Designing a minibinder against a Bacillota acetyltransferase

A tryptophan, set on a helix among charged and polar side chains, was the most distinctive residue of the site on this target, an acetyltransferase family protein from Bacillota. The binder was a helical miniprotein of 65 residues.

Target sequence: MKTIFENNIIRLREANLEDAKELLSVTNDEEVIKYYGMGPYKNIKEAEDEINWFISLLKEGKGARWVIADKDTNKYIGDIGVFNFDKNHNRIEIGFKLKREYWNKGIMTECIKKTLEFGFSDRNYNRIEALVDKRNMGCKKTLENNGFKLEGLLREYEFENGDYVDLEMYSILKREYIK

Starting binder sequence: GLTPEENEAVLRELTEYGMAQGEREARAYILGSRAIEKFPDKTPEQVAARFREILAEGRAEELVQ

Predicted structure:
């Protein structure tokens, strides 16, 4: 099990199936998944499916999705990664979630920074983008803290949970990260 | 059942097909994984054919129930 980054609060590491239990628990917190687009999960099998997807992203070289773990307990408290790679245009999407009691501690801001280092330095992507519900002010602030720029509103871009939702496009370019 | 190599290759194919039909990558992967599990006695080609049929008929939810 490989650790990517570690600080006083968390460990960013590769996923394993044991993480499914805590992932299941996190998806049952409505505030965590409010804008996530997946969940809540009803059983351990659904959570294991998502963990297997995390593992496959690294294995297949299509991106990465790491577990954010509590440093002391090593328990899953969230995840972050890049996916939906477009190899023709060398761009990829970023997504993440974090257990509510760990919010407002700078954790996600730092995890995004490490993910950008991976994406721009190790994988040499040109563009990393995020599609964010305009009402998700915490996500928008966290992205802005890492230098993402708002490009515009995508009206009724997705159909989620019986409704059309507006998403804002945020992005950061390799040349902006290095500079 | 499928060998590990066959499993990996067919899952990649199913994920790509699901995304081409408009599914997000995570969901396309999950749908493909479930199809492989539901049809353990089928060859990779047969699993892929069955998966394409299910998605074309709008029955993707059957794979995750």
């Amino acid at each position: 099990m490989k650790t990517i980054f570690e600080n006083n609060i968390i460990r960013l590491r590769e996923a394993n199936l044991e993480d499914a239990k805590e992932l299941l628990s996190v998806t049952n917190d409505e505030e965590v998944i409010k804008y996530y687009g997946m969940g809540p999960y009803k059983n351990i099998k659904e959570a294991e499916d998502e963990i297997n997807w995390f593992i496959s992203l690294l294995k297949e070289g299509k991106g990465a999705r790491w577990v954010i773990a509590d440093k002391d307990t090593n328990k899953y408290i969230g995840d972050i990664g890049v996916f939906n790679f477009d190899k023709n245009h060398n761009r990829i999407e970023i997504g993440f979630k974090l257990k509510r009691e760990y919010w407002n501690k700078g954790i996600m801001t730092e995890c995004i920074k490490k993910t950008l280092e991976f994406g721009f330095s190790d994988r040499n992507y040109n563009r990393i983008e995020a599609l964010v519900d305009k009402r998700n002010m915490g996500c928008k602030k966290t992205l802005e803290n890492n230098g993402f720029k708002l490009e515009g509103l995508l009206r009724e871009y997705e159909f989620e949970n019986g409704d059309y939702v507006d998403l804002e496009m945020y992005s950061i370019l390799k040349r902006e990260y290095i500079k | 059942g499928l060998t590990p190599e066959e499993n990996e290759a067919v899952l990649r194919e199913l994920t790509e097909y699901g995304m081409a039909q408009g599914e997000r990558e995570a969901r396309a992967y999950i749908l493909g994984s479930r199809a492989i599990e539901k049809f353990p006695d089928k060859t990779p080609e047969q699993v892929a054919a069955r998966f394409r049929e299910i998605l074309a008929e709008g029955r993707a939810e059957e794979l995750v129930q």

Nothing was measured in a laboratory; every structure and outcome here was a computed prediction. At the start, binder helix 2 lay along the target helix bearing K45, D49 and W53, while helix 1 reached target K59 and E60. Each variant was made from the working design, meaning the best design up to that point.

1. The substitution E25->Q changed a glutamate on binder helix 2 that rested against target W53 and hydrogen-bonded to the backbone of target N84. With this variant, binding was expected to fall sharply relative to the working design. No reliable bound structure emerged. Glutamine has nearly the same shape but no charge, which suggested that the carboxylate itself mattered.

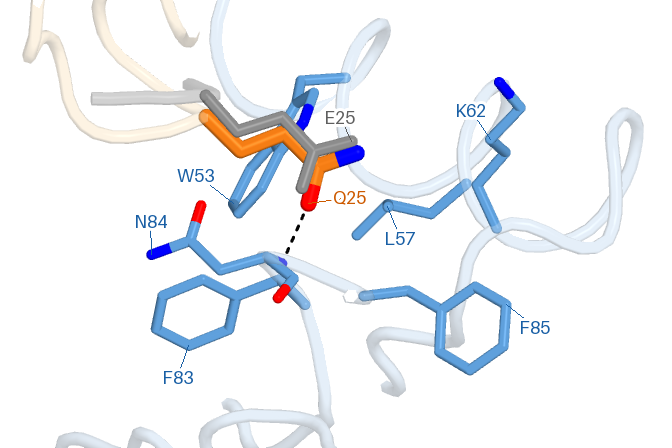
E25->Q near target W53, F83 and N84, with the old side chain in gray, the new one in orange and target residues in blue. The close-ups each come from a single predicted structure, whose polar contacts are dashed; some don't hold up in repeat predictions, and the text doesn't count them.

2. Y29->E replaced a helix 2 tyrosine that lay across target N52, W53 and S56. Computed against the working design, the outcome was strongly negative for binding, and the binder could not be placed with confidence. Glutamate probably could not replace the broad surface that the aromatic ring offered the target helix.

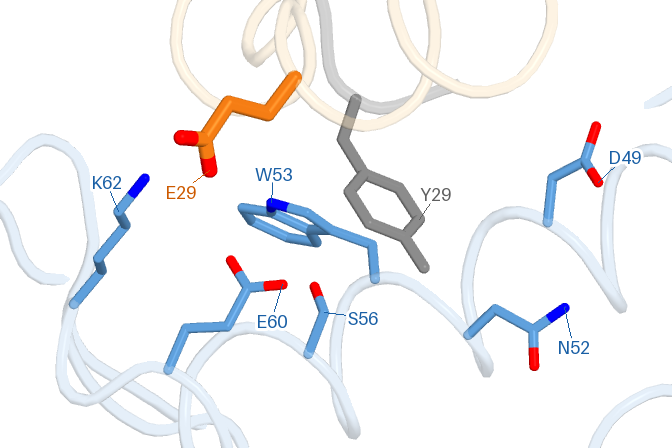
Y29->E with target N52, W53 and S56.

3. E16->H, R24->P and I30->L were made together. Binder E16 had only grazed target K62, loop residue R24 had hydrogen-bonded to the backbone of target G37 and paired with E160, and I30 had leaned on target D49. This binder was predicted to engage the target far less tightly than the working design, with no dependable pose. Proline cannot reproduce arginine's polar contacts and restricts the backbone, but the loss could not be assigned to any one substitution.

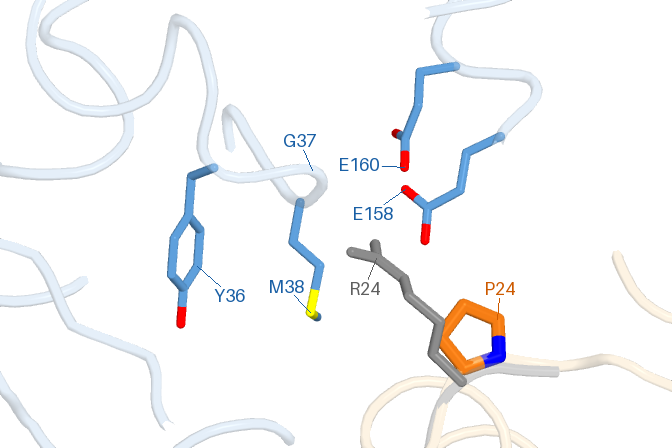
R24->P, laid onto the earlier design's pose, with target G37, E158 and E160.

4. R12->E reversed the charge of a helix 1 residue that formed a salt bridge with target E60. Binding was expected to stay about level with the working design, which was kept. The new glutamate lay against target K62 and paired with its charge, while binder E8 lost its bridge to target K59. With both an acid and a base in reach, this position apparently could trade partners at little cost.

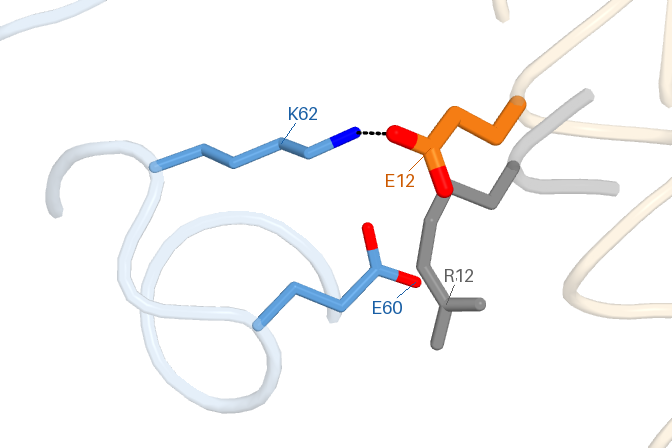
R12->E with target E60 and K62.

5. R34->K altered a helix 2 arginine that bridged to target D49 while pressing against the like-charged target K45. The computed effect on binding, relative to the working design, was heavily unfavorable, and the pose was uncertain. Lysine may have kept the repulsion from K45 while giving up the hydrogen-bonding geometry that suited D49.

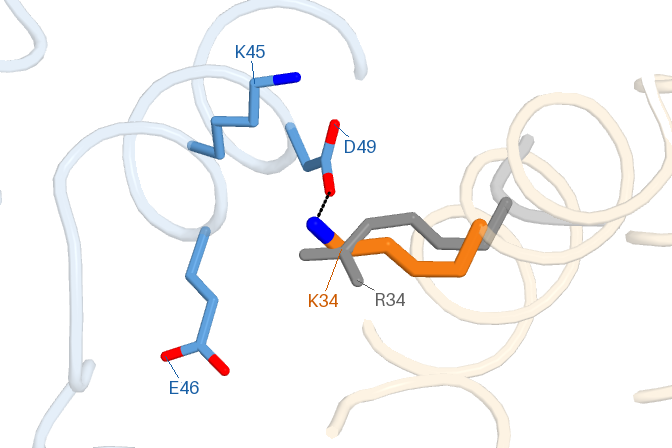
R34->K with target K45, E46 and D49.

6. V10->L, E25->P and E62->D came as a set. Binder V10, in helix 1, and E62, in helix 4, had no consistent target contact, whereas E25 touched target W53 and N84. The variant was modelled to bind much less tightly than the working design, and no trustworthy pose was found. Proline at 25 was the natural suspect because it removed an interface carboxylate, although it was not tested alone.

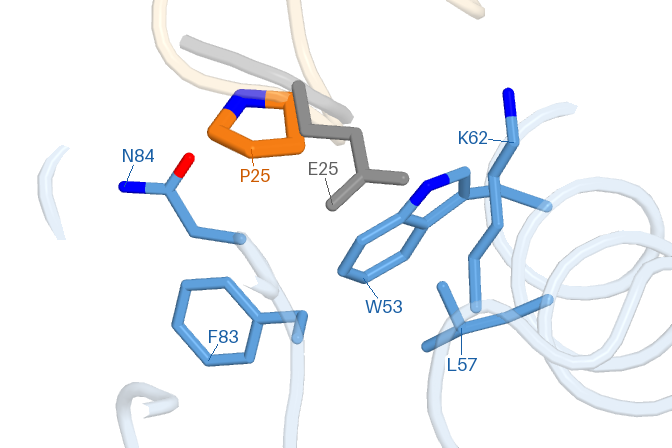
E25->P with target W53, F83 and N84.

7. I30->H exchanged the helix 2 isoleucine that sat against target D49. With histidine there, binding was expected to decrease relative to the working design. Its contacts could not be established, but a flat, polar ring may have filled the space less well than a branched hydrocarbon.

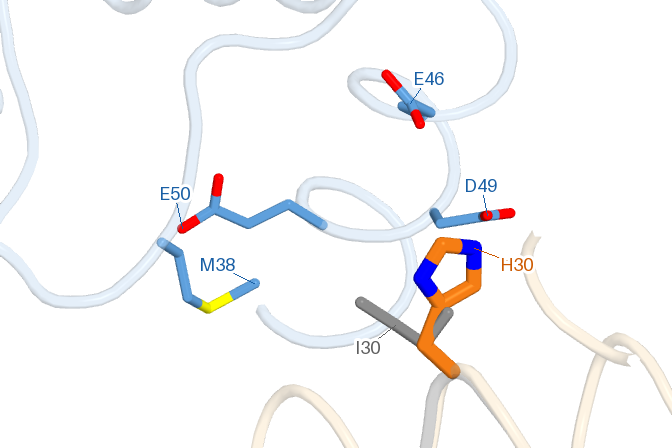
I30->H, laid onto the earlier design's pose, with target M38, D49 and E50.

8. E25->V returned to the binder glutamate beside target W53 and N84. Set against the working design, the computed result was strongly negative for binding, with no settled pose. Valine's side chain cannot hydrogen-bond to a backbone. Together with the glutamine result, this suggested a need for glutamate's acidic tip that nonpolar packing could not meet.

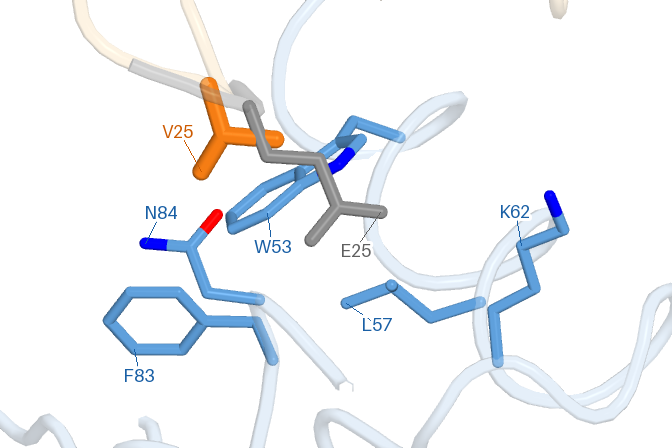
E25->V with target W53, L57 and N84.

9. I30->K put a positive charge in place of the isoleucine touching target D49. The binder bearing it was predicted to hold the target less tightly than the working design, and its placement was unreliable. Although target acids lay nearby, lysine fared poorly just as histidine had, so nonpolar packing seemed more useful here than a complementary charge.

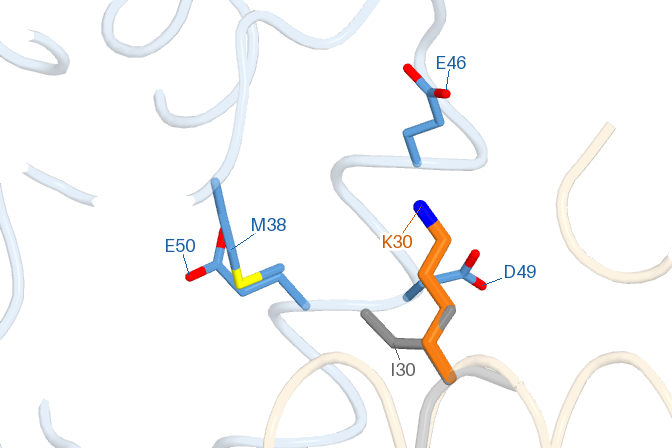
I30->K, laid onto the earlier design's pose, with target E46, D49 and E50.

10. A26->R lengthened a small helix 2 residue that nestled against target M38 and W53. Binding was expected to increase, and this variant became the working design. R26 lay along target E50 and W53 and hydrogen-bonded to target Y41, while binder R24 lost its salt bridge with target E160 and gained one with E93. Alanine had probably left room unused, which arginine could fill with its long stem while reaching a polar partner with its tip.

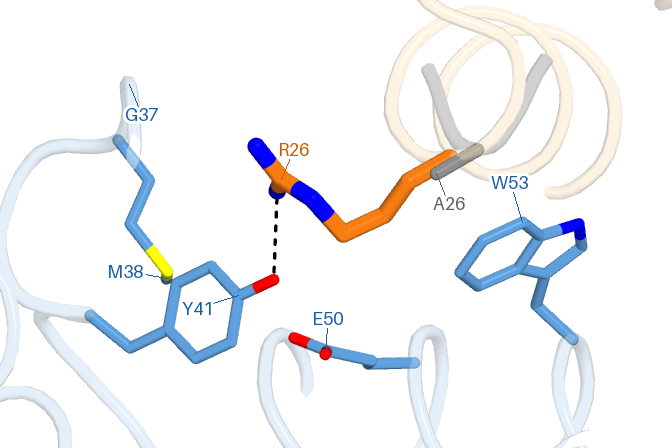
A26->R with target M38, Y41, E50 and W53.

11. R24->F, E25->W and R26->L made a run of binder residues hydrophobic. R24 had paired with target E93 and E158, E25 had met target W53 and N84, and R26 had contacted target Y41, E50 and W53. Computed against the working design, the outcome was severely negative for binding, and no credible pose remained. Losing salt bridges and hydrogen bonds likely outweighed any added packing, though the individual effects could not be separated.

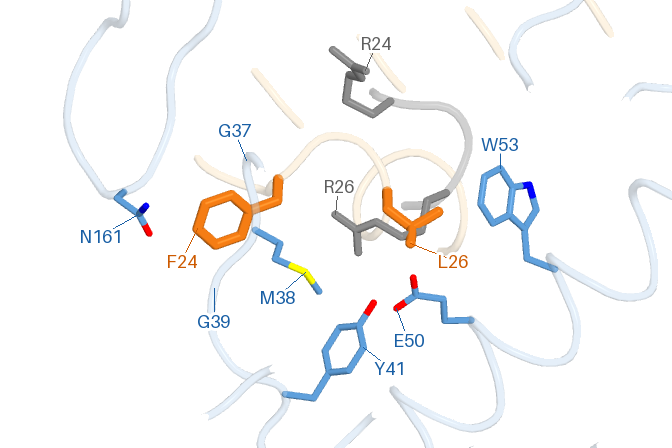
R26->L and R24->F with target G37, M38, Y41, E50 and W53.

12. Y29->T shortened the binder tyrosine covering target N52, W53 and S56. This variant was predicted to engage the target far more weakly than the working design, without a well-defined pose. Threonine retains a hydroxyl but, like glutamate, lacks the ring, which again pointed to the aromatic surface as the useful feature.

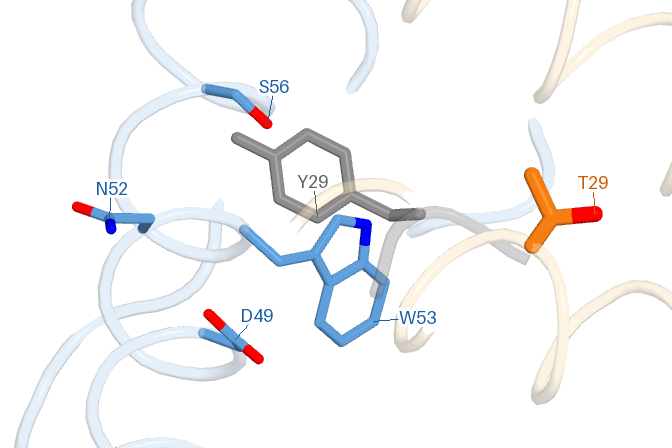
Y29->T, laid onto the earlier design's pose, with target N52, W53 and S56.

13. R34->Q removed the charge from the binder residue that paired with target D49 and crowded target K45. Binding was expected to rise relative to the working design, and the substitution was carried forward. Q34 hydrogen-bonded to D49, while binder I30 gained packing against target Y41 and binder E37 against K45. Unlike lysine, a neutral amide could plausibly satisfy D49 without repelling K45.

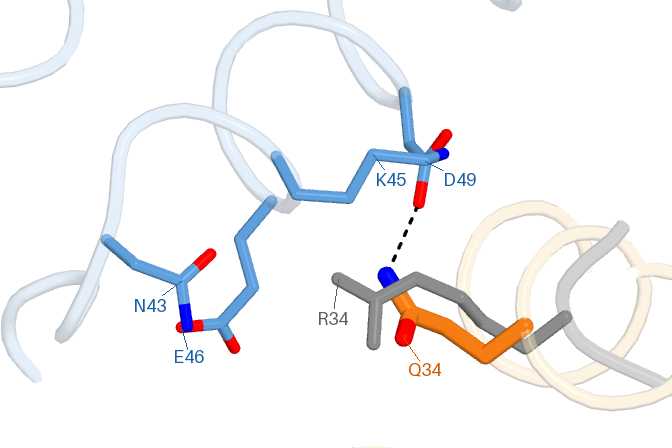
R34->Q with target K45, E46 and D49.

14. S33->D changed a helix 2 serine that sat against target D49 and hydrogen-bonded to it. The computed comparison with the working design was strongly negative for binding, and the pose was unresolved. The likely cause was a carboxylate placed directly against another carboxylate, where a hydrogen-bond donor had been.

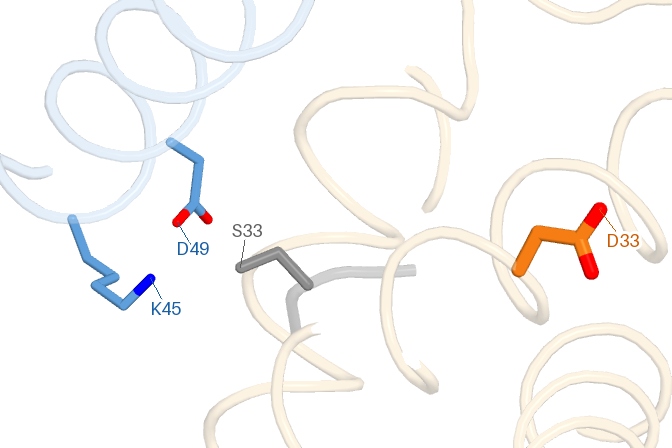
S33->D, laid onto the earlier design's pose, with target K45 and D49.

15. S33->Y replaced the same serine at target D49 with an aromatic residue. The resulting binder was modelled to engage much less tightly than the working design and could not be positioned reliably. Tyrosine carries its hydroxyl on a bulky ring, which probably did not fit where the helices came close.

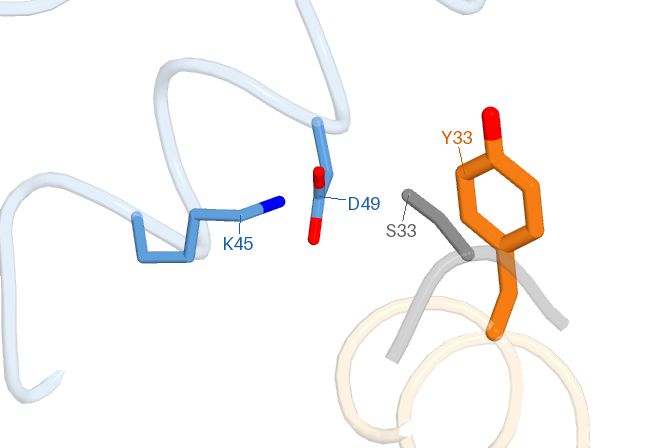
S33->Y, laid onto the earlier design's pose, with target K45 and D49.

16. E23->K, E37->R and E61->D were combined. Binder E23, in the loop, and E61, in helix 4, made no lasting target contact; E37, in helix 2, bridged to target K45 but lay near the like-charged target D49. Binding was expected to increase, and all three substitutions entered the working design. R37 still lay against K45 and now formed a salt bridge with D49, although binder S33 lost its hydrogen bond there. K23 and D61 found no steady partners. Turning repulsion from D49 into attraction was a plausible explanation, but no variant isolated it.

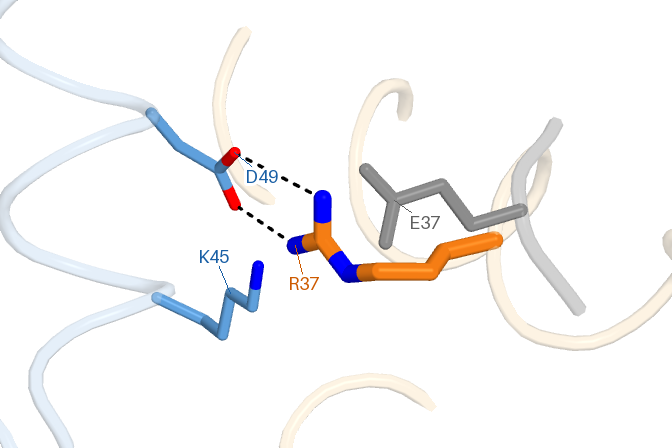
E37->R with target K45 and D49.

17. E16->W replaced a helix 1 glutamate that by now formed a salt bridge with target K62. Computed against the working design, the outcome was a large setback for binding. The tryptophan made no stable target contact, and binder R26 came near the like-charged target R65. The lost bridge and the new repulsion may both have contributed.

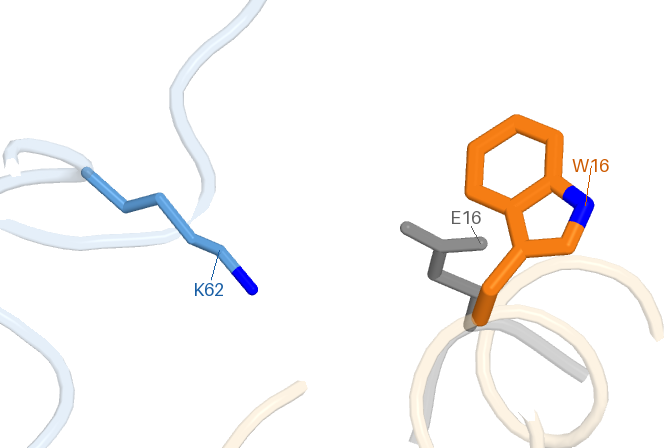
E16->W with target K62.

The best design overall was variant 16, which carried E23->K, A26->R, R34->Q, E37->R and E61->D and was predicted to bind far better than the starting design.

Final binder sequence: GLTPEENEAVLRELTEYGMAQGKRERRAYILGSQAIRKFPDKTPEQVAARFREILAEGRADELVQ

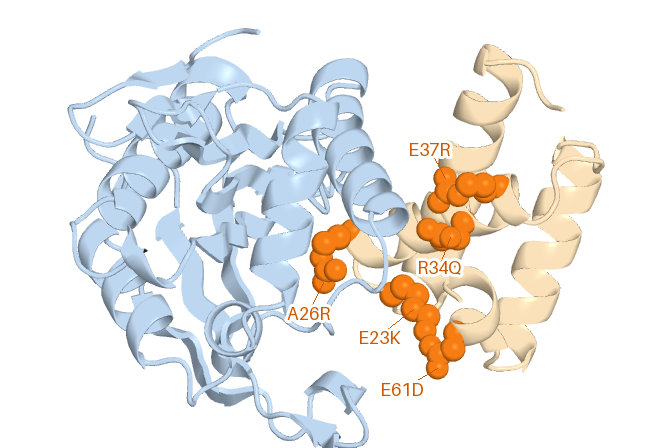
The whole final complex, with the target in pale blue, the binder in pale orange and the side chains that differ from the start as orange spheres.

The predictions favored a binder whose helix 2 gathered around target W53. That meant glutamate at 25 to reach the backbone of target N84, an aromatic ring at 29 across target N52, W53 and S56, and arginine at 26. In the final design this arginine lay against target Y36, M38, E50 and W53 and hydrogen-bonded to Y41 and the G37 backbone.

Around target K45 and D49, they favored nonpolar isoleucine at binder position 30, a small uncharged residue at 33, and a neutral amide over a positive charge at 34, although Q34 kept no steady contact in the final design. Arginine at 37 paired with D49, with support only from a combined variant. Salt bridges completed the interface, from binder R24 to target E93 and E158, and from binder E8, R12 and E16 to target K59, E60 and K62 respectively; position 12 tolerated a charge reversal.

The changes to avoid, on these predictions, were removing the carboxylate at 25 or the ring at 29, making 24 to 26 hydrophobic together, and placing polar or basic residues at 30, acid or bulk at 33, lysine at 34 or tryptophan at 16.